A surface that mixes amides and charges with aliphatic side chains poses a chemical problem: a binder must cover the greasy patches while compensating polar groups for the water they lose. Such a site, spread over the helices and loops of a Bacillus restriction endonuclease, was the target for this nanobody. All structures here, and all gains, losses and ties, were computational estimates rather than measurements.

Target sequence: MEQKIICFSACSSEAYKNFQESVEQPVSVNQLGKNIKVAIQEVDSSLDSVSIWAMRYSPKNQKLWEKIDEGDIALFYGNRKFISYGKIIKTLMCEQTAKNIFGDTIYKLLIIMEKNKAVDQKRDKLWNTFKYSEIARIQGMMIPNIKVQNELLQLHNNNISSLLNDLLEIKDNVG

Starting nanobody: EVQLVESGGGLVQAGGSLRLSCVASGITISEHGMAWYRQPPGNERDWVATILDSLTRYADSVKGRFTVSRDNAKNTLYLQMNSLEPEDTATYYCWDLTNDIWGQGTLVTVSS

Modelled complex:
Amino acid sequence: MEQKIICFSACSSEAYKNFQESVEQPVSVNQLGKNIKVAIQEVDSSLDSVSIWAMRYSPKNQKLWEKIDEGDIALFYGNRKFISYGKIIKTLMCEQTAKNIFGDTIYKLLIIMEKNKAVDQKRDKLWNTFKYSEIARIQGMMIPNIKVQNELLQLHNNNISSLLNDLLEIKDNVG
Amino acid sequence: EVQLVESGGGLVQAGGSLRLSCVASGITISEHGMAWYRQPPGNERDWVATILDSLTRYADSVKGRFTVSRDNAKNTLYLQMNSLEPEDTATYYCWDLTNDIWGQGTLVTVSS
Repeated sequence: MEQKIICFSACSSEAYKNFQESVEQPVSVNQLGKNIKVAIQEVDSSLDSVSIWAMRYSPKNQKLWEKIDEGDIALFYGNRKFISYGKIIKTLMCEQTAKNIFGDTIYKLLIIMEKNKAVDQKRDKLWNTFKYSEIARIQGMMIPNIKVQNELLQLHNNNISSLLNDLLEIKDNVG
Repeated sequence: EVQLVESGGGLVQAGGSLRLSCVASGITISEHGMAWYRQPPGNERDWVATILDSLTRYADSVKGRFTVSRDNAKNTLYLQMNSLEPEDTATYYCWDLTNDIWGQGTLVTVSS
């Protein structure tokens, strides 16, 4: 239904390495396993590559992961800044892909995105807008308050890209 | 018809090395995700290594000892196996994970 912004942490050395290898560097759709490739093509057959993230399996993480909707915007935080964002096109649980991409079946809570865009932006405006304390951290996955997001989205004419650019203080220098 | 043919298996003493090859026909190997699996005697098929684009991943049991690579000019996938141990004894299979096509396997026996 309505899109939302979801924050993901890529702060640990392992998380940052995984981010670099499958999110920052997209994976060719033609090189993915048949079940994942078909799932991507059912959503958008024009995609040549995708960014792929994953959450480690636990009952808690599965409940968080189940809150993700197709069309939501993944926003990655690492190295004390926001570093990447992309539109989520599919979530699915897959041990084989977890093994193939992340080297361990525990990463089976997959999040497949359109090729992410790189950013280099401080968190300050987003933190202030959602009234997070200065010591608050993104621990794995965080959804900023949905009621606040929906109110802001309405002010941006339901354009999630406009809201994201405002929250990240991004100046669009290309059309 | 896609066909994968593994070779390079054999008998080797513990501590030794082998390089396995998987020659592909009917596909361009650089355009597909590829993997190595192994089936120890009397056991299920276990994941060994995956190569997707430039990304490589390894099972914990082989990290630092095995290297997956491909030679696009020869349309061949390789598995370089160093510091072999008896626990590495298995039939090794090449897998085109994009088409879900397996090779026939090549037997590796590591003697103590």

Residues are numbered sequentially along each chain, without an antibody scheme. Every replacement was made in the nanobody and compared with the baseline, the best design up to that point.

## Trial 1: position 57

Our calculations indicated that R57→Y, in CDR2, strongly favored complex formation. The arginine had formed a salt bridge with target E21, hydrogen-bonded to the I101 backbone and lain against I101, F102 and G103. Tyrosine kept the I101 side-chain contact and hydrogen-bonded to the E21 backbone. Among other shifts, binder D46 gained a salt bridge with target K99.

A rigid ring may have suited the aliphatic I101 better than a flexible, charged chain, although the wider rearrangement could also have contributed. This variant became the baseline.

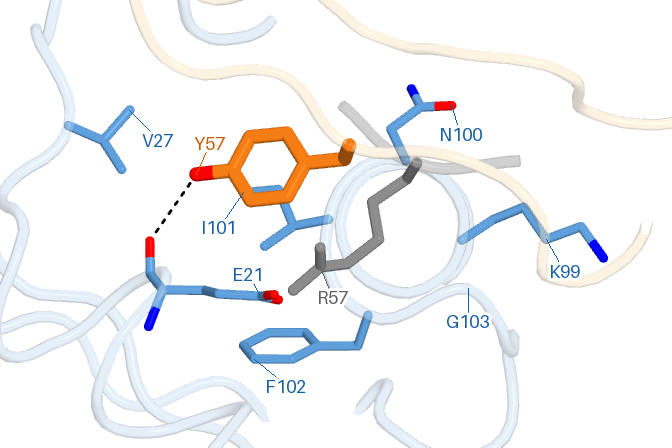
R57→Y near target E21 and I101, with the old side chain gray, the new one orange and target residues blue. Here and below, any dashes link polar atoms that lie close in one sampled model; only those that persist from model to model count as bonds in the text.

## Trial 2: position 53

With D53→T introduced into CDR2, binding was predicted to weaken sharply. The aspartate had hydrogen-bonded to target S28 and Q31, reaching Q31 through its own backbone too. No reliable complex emerged for threonine, so its contacts were unknown. Losing the carboxylate, or adding a branch near the backbone, may have disrupted this polar cluster.

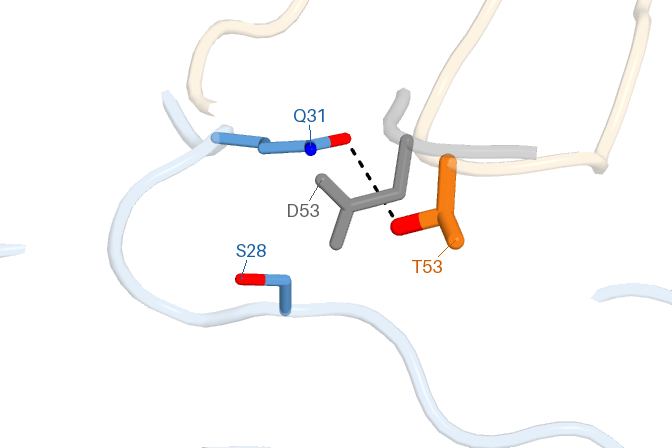
D53→T beside target S28 and Q31.

## Trial 3: positions 51, 52 and 97

With I51→V and L52→Y in CDR2 and L97→I in CDR3, predicted affinity rose. Tyrosine 52 retained leucine's contacts with target V27, Q31 and I101 and added L32. Position 51 only grazed target Q31 before and after, while position 97 went from resting against target L32 to brushing it and its neighbors. Binder E31 and D53 lost some contacts.

Broader hydrophobic coverage by the ring was a plausible explanation, but no single replacement could be credited. All three entered the baseline.

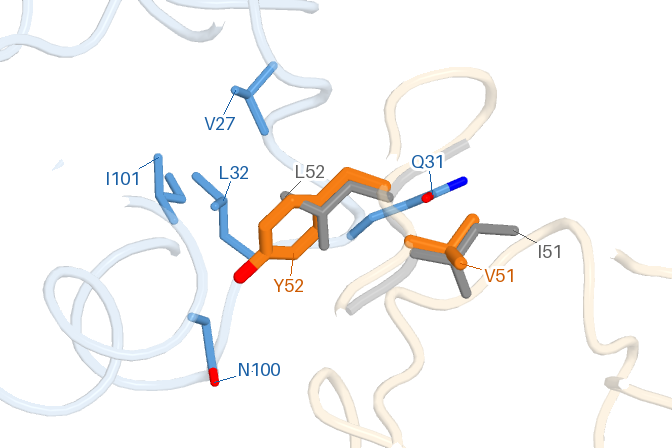
L52→Y and I51→V near target V27, Q31, L32 and I101.

## Trial 4: position 52

The Y52→M variant was predicted to bind less strongly than the baseline. Methionine still reached target V27, Q31 and L32 but lost I101. Binder E31 and D53 recovered their earlier contacts, without making up the difference. This suggested that a broad side chain spanning both the target's V27 loop and its I101 helix was valuable.

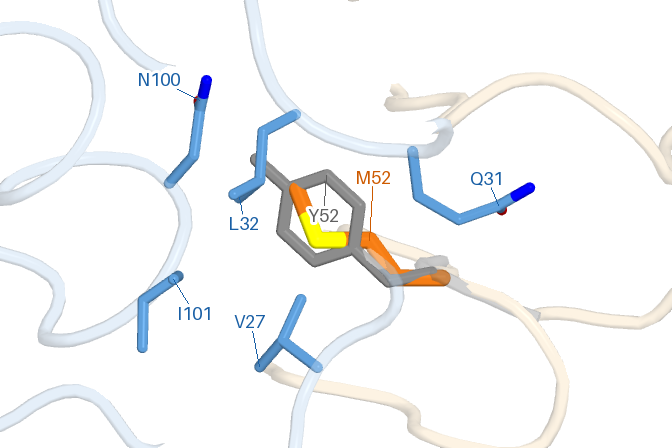
Y52→M among target V27, Q31, L32 and I101.

## Trial 5: positions 51, 53 and 97

Calculations indicated that V51→Y, D53→N and I97→N together strongly disfavored the complex, and no dependable binding geometry was found. Positions 51 and 97 had made only glancing contacts, while D53 had hydrogen-bonded through its backbone to target Q31. A bulky ring at 51 might have distorted CDR2, but the three effects could not be separated.

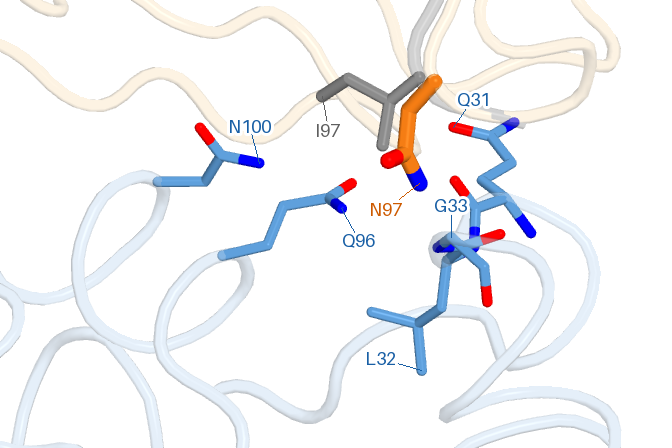
I97→N near target L32 and N100, laid onto the earlier design's pose.

## Trial 6: positions 33, 53 and 57

Introducing G33→R, D53→N and Y57→F was expected to weaken binding greatly, and the variant could not be placed with confidence. Binder G33, in CDR1, had made a backbone-to-backbone hydrogen bond with target Q31. Such a close approach may have left no room for arginine, although the aspartate at 53 and the hydroxyl at 57 had also been removed.

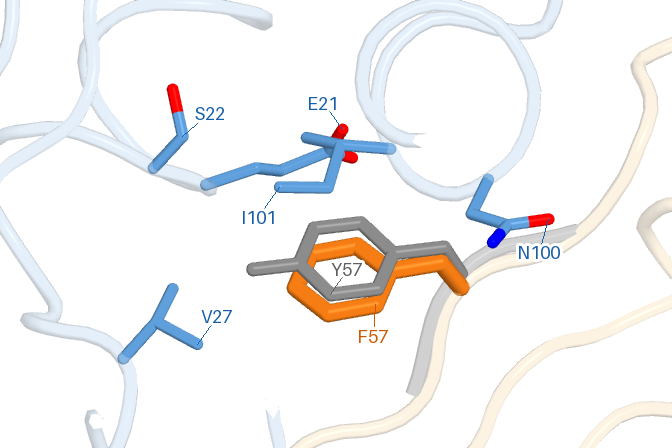
Y57→F near target E21 and I101, laid onto the earlier design's pose.

## Trial 7: positions 31, 33 and 57

With E31→W, G33→L and Y57→F, modelled affinity fell steeply, leaving no trustworthy complex. Binder E31 had only skimmed target N30 and Q31. Two bulky additions to CDR1 could have crowded the backbone pairing between binder G33 and target Q31, though neither was tested alone.

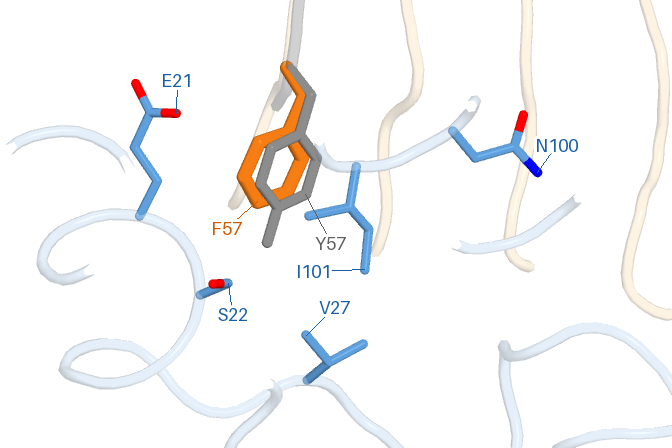
Y57→F with target E21, S22 and I101, superimposed on the earlier design's pose.

## Trial 8: positions 52, 55 and 57

The variant carrying Y52→F, L55→V and Y57→E was predicted to bind far less strongly, and its placement was uncertain. Binder L55 had rested against target Q25 and V27, which the shorter valine might not have reached. Glutamate at 57 would also have swapped a ring for a negative charge near target E21, a possible repulsion.

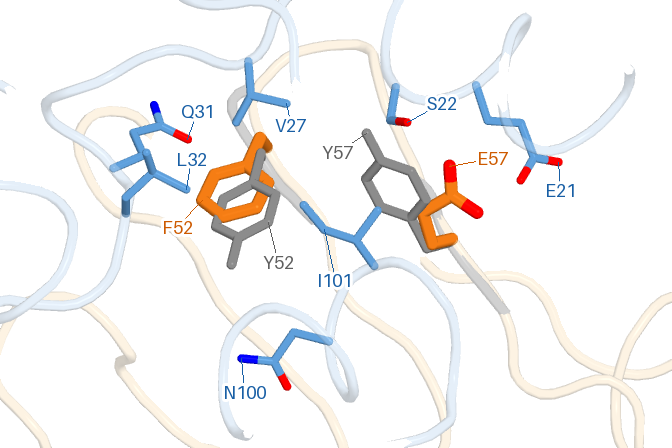
Y52→F and Y57→E near target E21, V27 and I101, laid onto the earlier design's pose.

## Trial 9: positions 53, 55 and 57

Our calculations indicated that D53→Y, L55→S and Y57→F heavily disfavored association, with no convincing arrangement of the partners. Tyrosine would have added bulk where binder D53 approached target Q31, and serine would have removed hydrophobic cover from target V27. Either could have mattered.

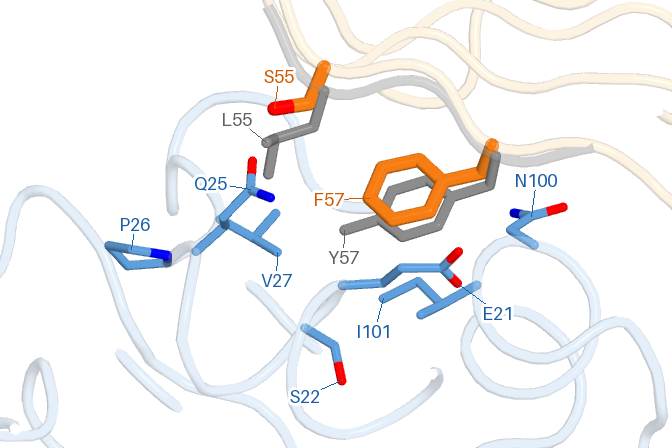
Y57→F and L55→S near target E21, Q25 and V27, overlaid on the earlier design's pose.

## Trial 10: position 98

Once T98→L was introduced into CDR3, binding was predicted to weaken sharply. Threonine had hydrogen-bonded to the backbone of target Q31, and leucine yielded no reliable complex. Leucine lacks a hydroxyl and is larger, so lost bonding and crowding were both plausible causes.

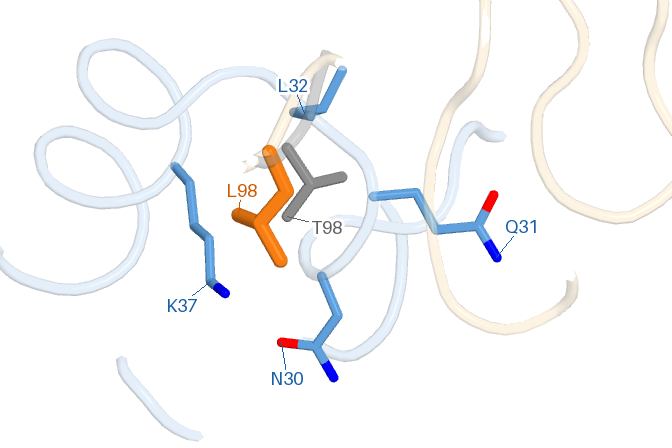
T98→L near target N30, Q31 and L32, laid onto the earlier design's pose.

## Trial 11: position 31

With E31→D, predicted affinity held steady. Both acids made only slight contact with target N30 and Q31, so shortening this peripheral side chain while keeping its charge apparently mattered little. The baseline kept E31.

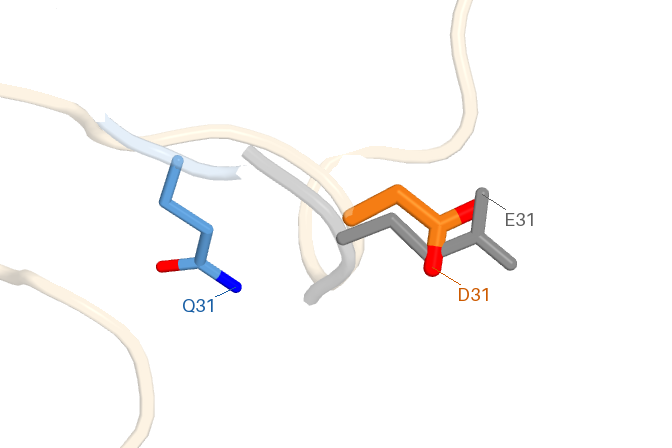
E31→D beside target Q31.

## Trial 12: position 57

The Y57→F variant was predicted to bind about as strongly as the baseline. Phenylalanine lost the hydrogen bond to the target E21 backbone but still lay against E21 and I101. The ring therefore seemed more important than its hydroxyl, and the losses in trials 6, 7 and 9 probably depended on the accompanying replacements. The baseline kept Y57.

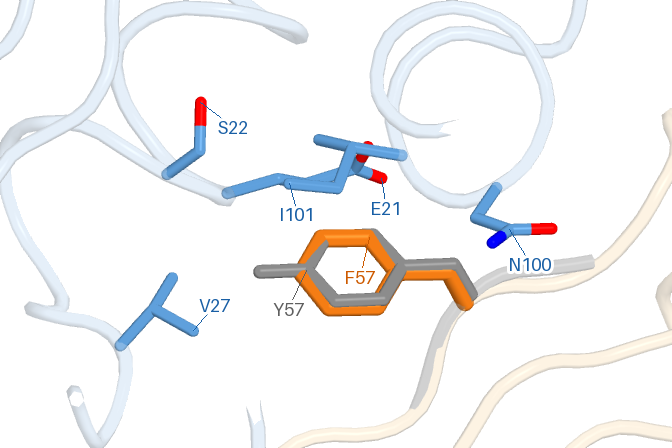
Y57→F near target E21 and I101.

## Trial 13: position 98

Calculations indicated that T98→I strongly disfavored the complex, which could no longer be modelled confidently. Isoleucine preserves threonine's branching but has no hydroxyl to offer the target Q31 backbone. Together with trial 10, this pointed to a need for a small hydrogen-bonding side chain, without separating size from polarity.

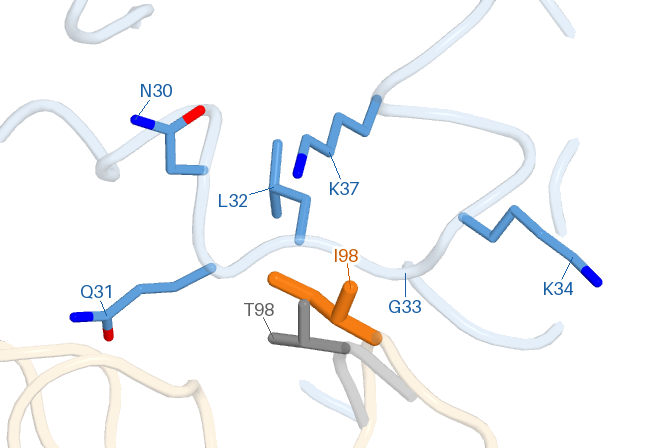
T98→I near target Q31 and L32, laid onto the earlier design's pose.

## Trial 14: positions 33, 52 and 55

Introducing G33→I, Y52→F and L55→H was expected to weaken binding greatly, and no credible complex emerged. Isoleucine may have obstructed the backbone pairing with target Q31, as suspected for other side chains at binder position 33. However, both CDR2 replacements also altered residues covering target V27.

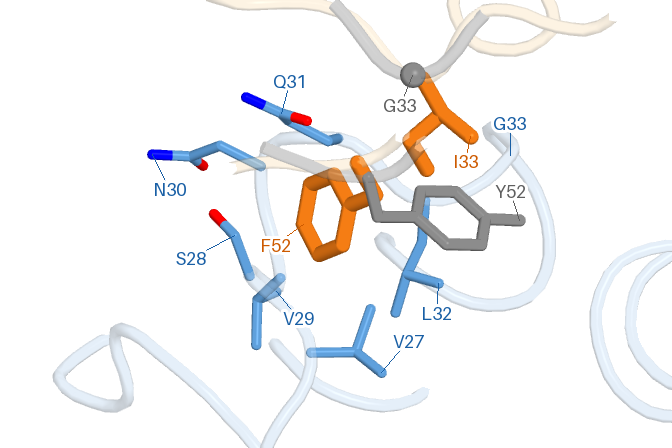
Y52→F and G33→I near target V27, Q31 and L32, overlaid on the earlier design's pose.

## Trial 15: positions 52, 55 and 57

With Y52→F, L55→V and Y57→T, computed affinity fell steeply and the binding geometry was unresolved. This differed from trial 8 only in having an uncharged residue at 57, so repulsion from target E21 was unlikely to be the whole explanation there. Both variants lost the ring beside target I101, but they shared the other two replacements as well.

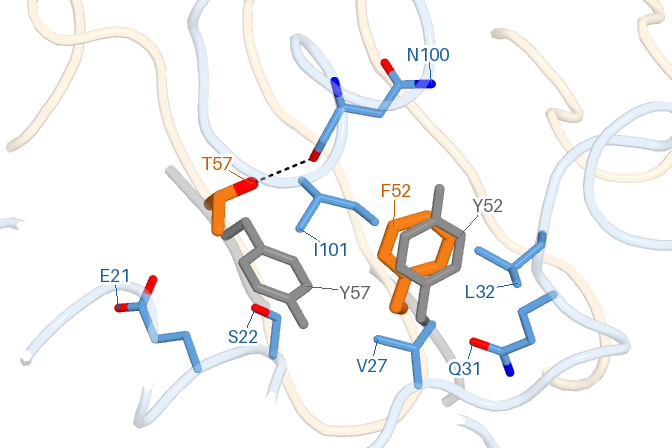
Y52→F and Y57→T near target E21, V27 and I101.

## Trial 16: positions 50, 57 and 95

The variant with T50→S, Y57→H and W95→Y was predicted to bind far less strongly, with no dependable placement. In CDR2, T50 had touched target N100 and hydrogen-bonded to its backbone, and Y57 had covered target I101. In CDR3, W95 had lain against target Q96. All three side chains shrank, perhaps loosening the fit along this helix.

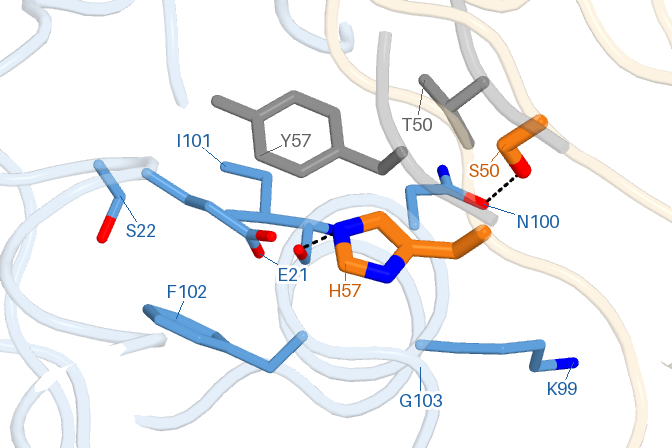
Y57→H and T50→S near target E21, N100 and I101, shown in close-up.

## The resulting design

The best design came from trial 3 and carried I51→V, L52→Y, R57→Y and L97→I. It was predicted to bind far better than the starting nanobody, with moderate confidence in the modelled interface.

Final nanobody: EVQLVESGGGLVQAGGSLRLSCVASGITISEHGMAWYRQPPGNERDWVATVYDSLTYYADSVKGRFTVSRDNAKNTLYLQMNSLEPEDTATYYCWDITNDIWGQGTLVTVSS

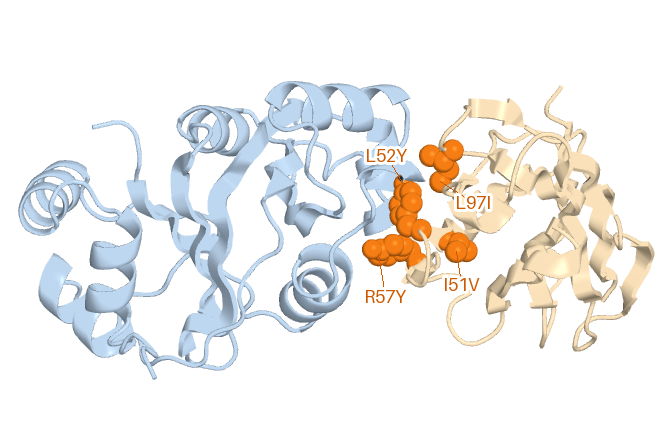
The final complex, with the target pale blue, the binder pale orange and side chains that differ from the start as orange spheres.

## What this target wants

The predictions favored aromatic cover for the target's hydrophobic patch: tyrosine at binder position 52, spanning V27, L32 and I101, and tyrosine or phenylalanine at 57, against E21 and I101. Around target Q31, they favored keeping binder D53 and T98, and probably G33, although that glycine was never replaced alone. Binder position 31 accepted either acid.

Binder T50, L55 and W95 supplied further contacts, as did framework residues Y37, D46 and W47 around target K99 and N100, but their individual importance was not established. The predictions argued against arginine at 57, methionine at 52, threonine at 53 and larger aliphatic residues at 98, and more tentatively against adding bulk where the binder's backbone met target Q31.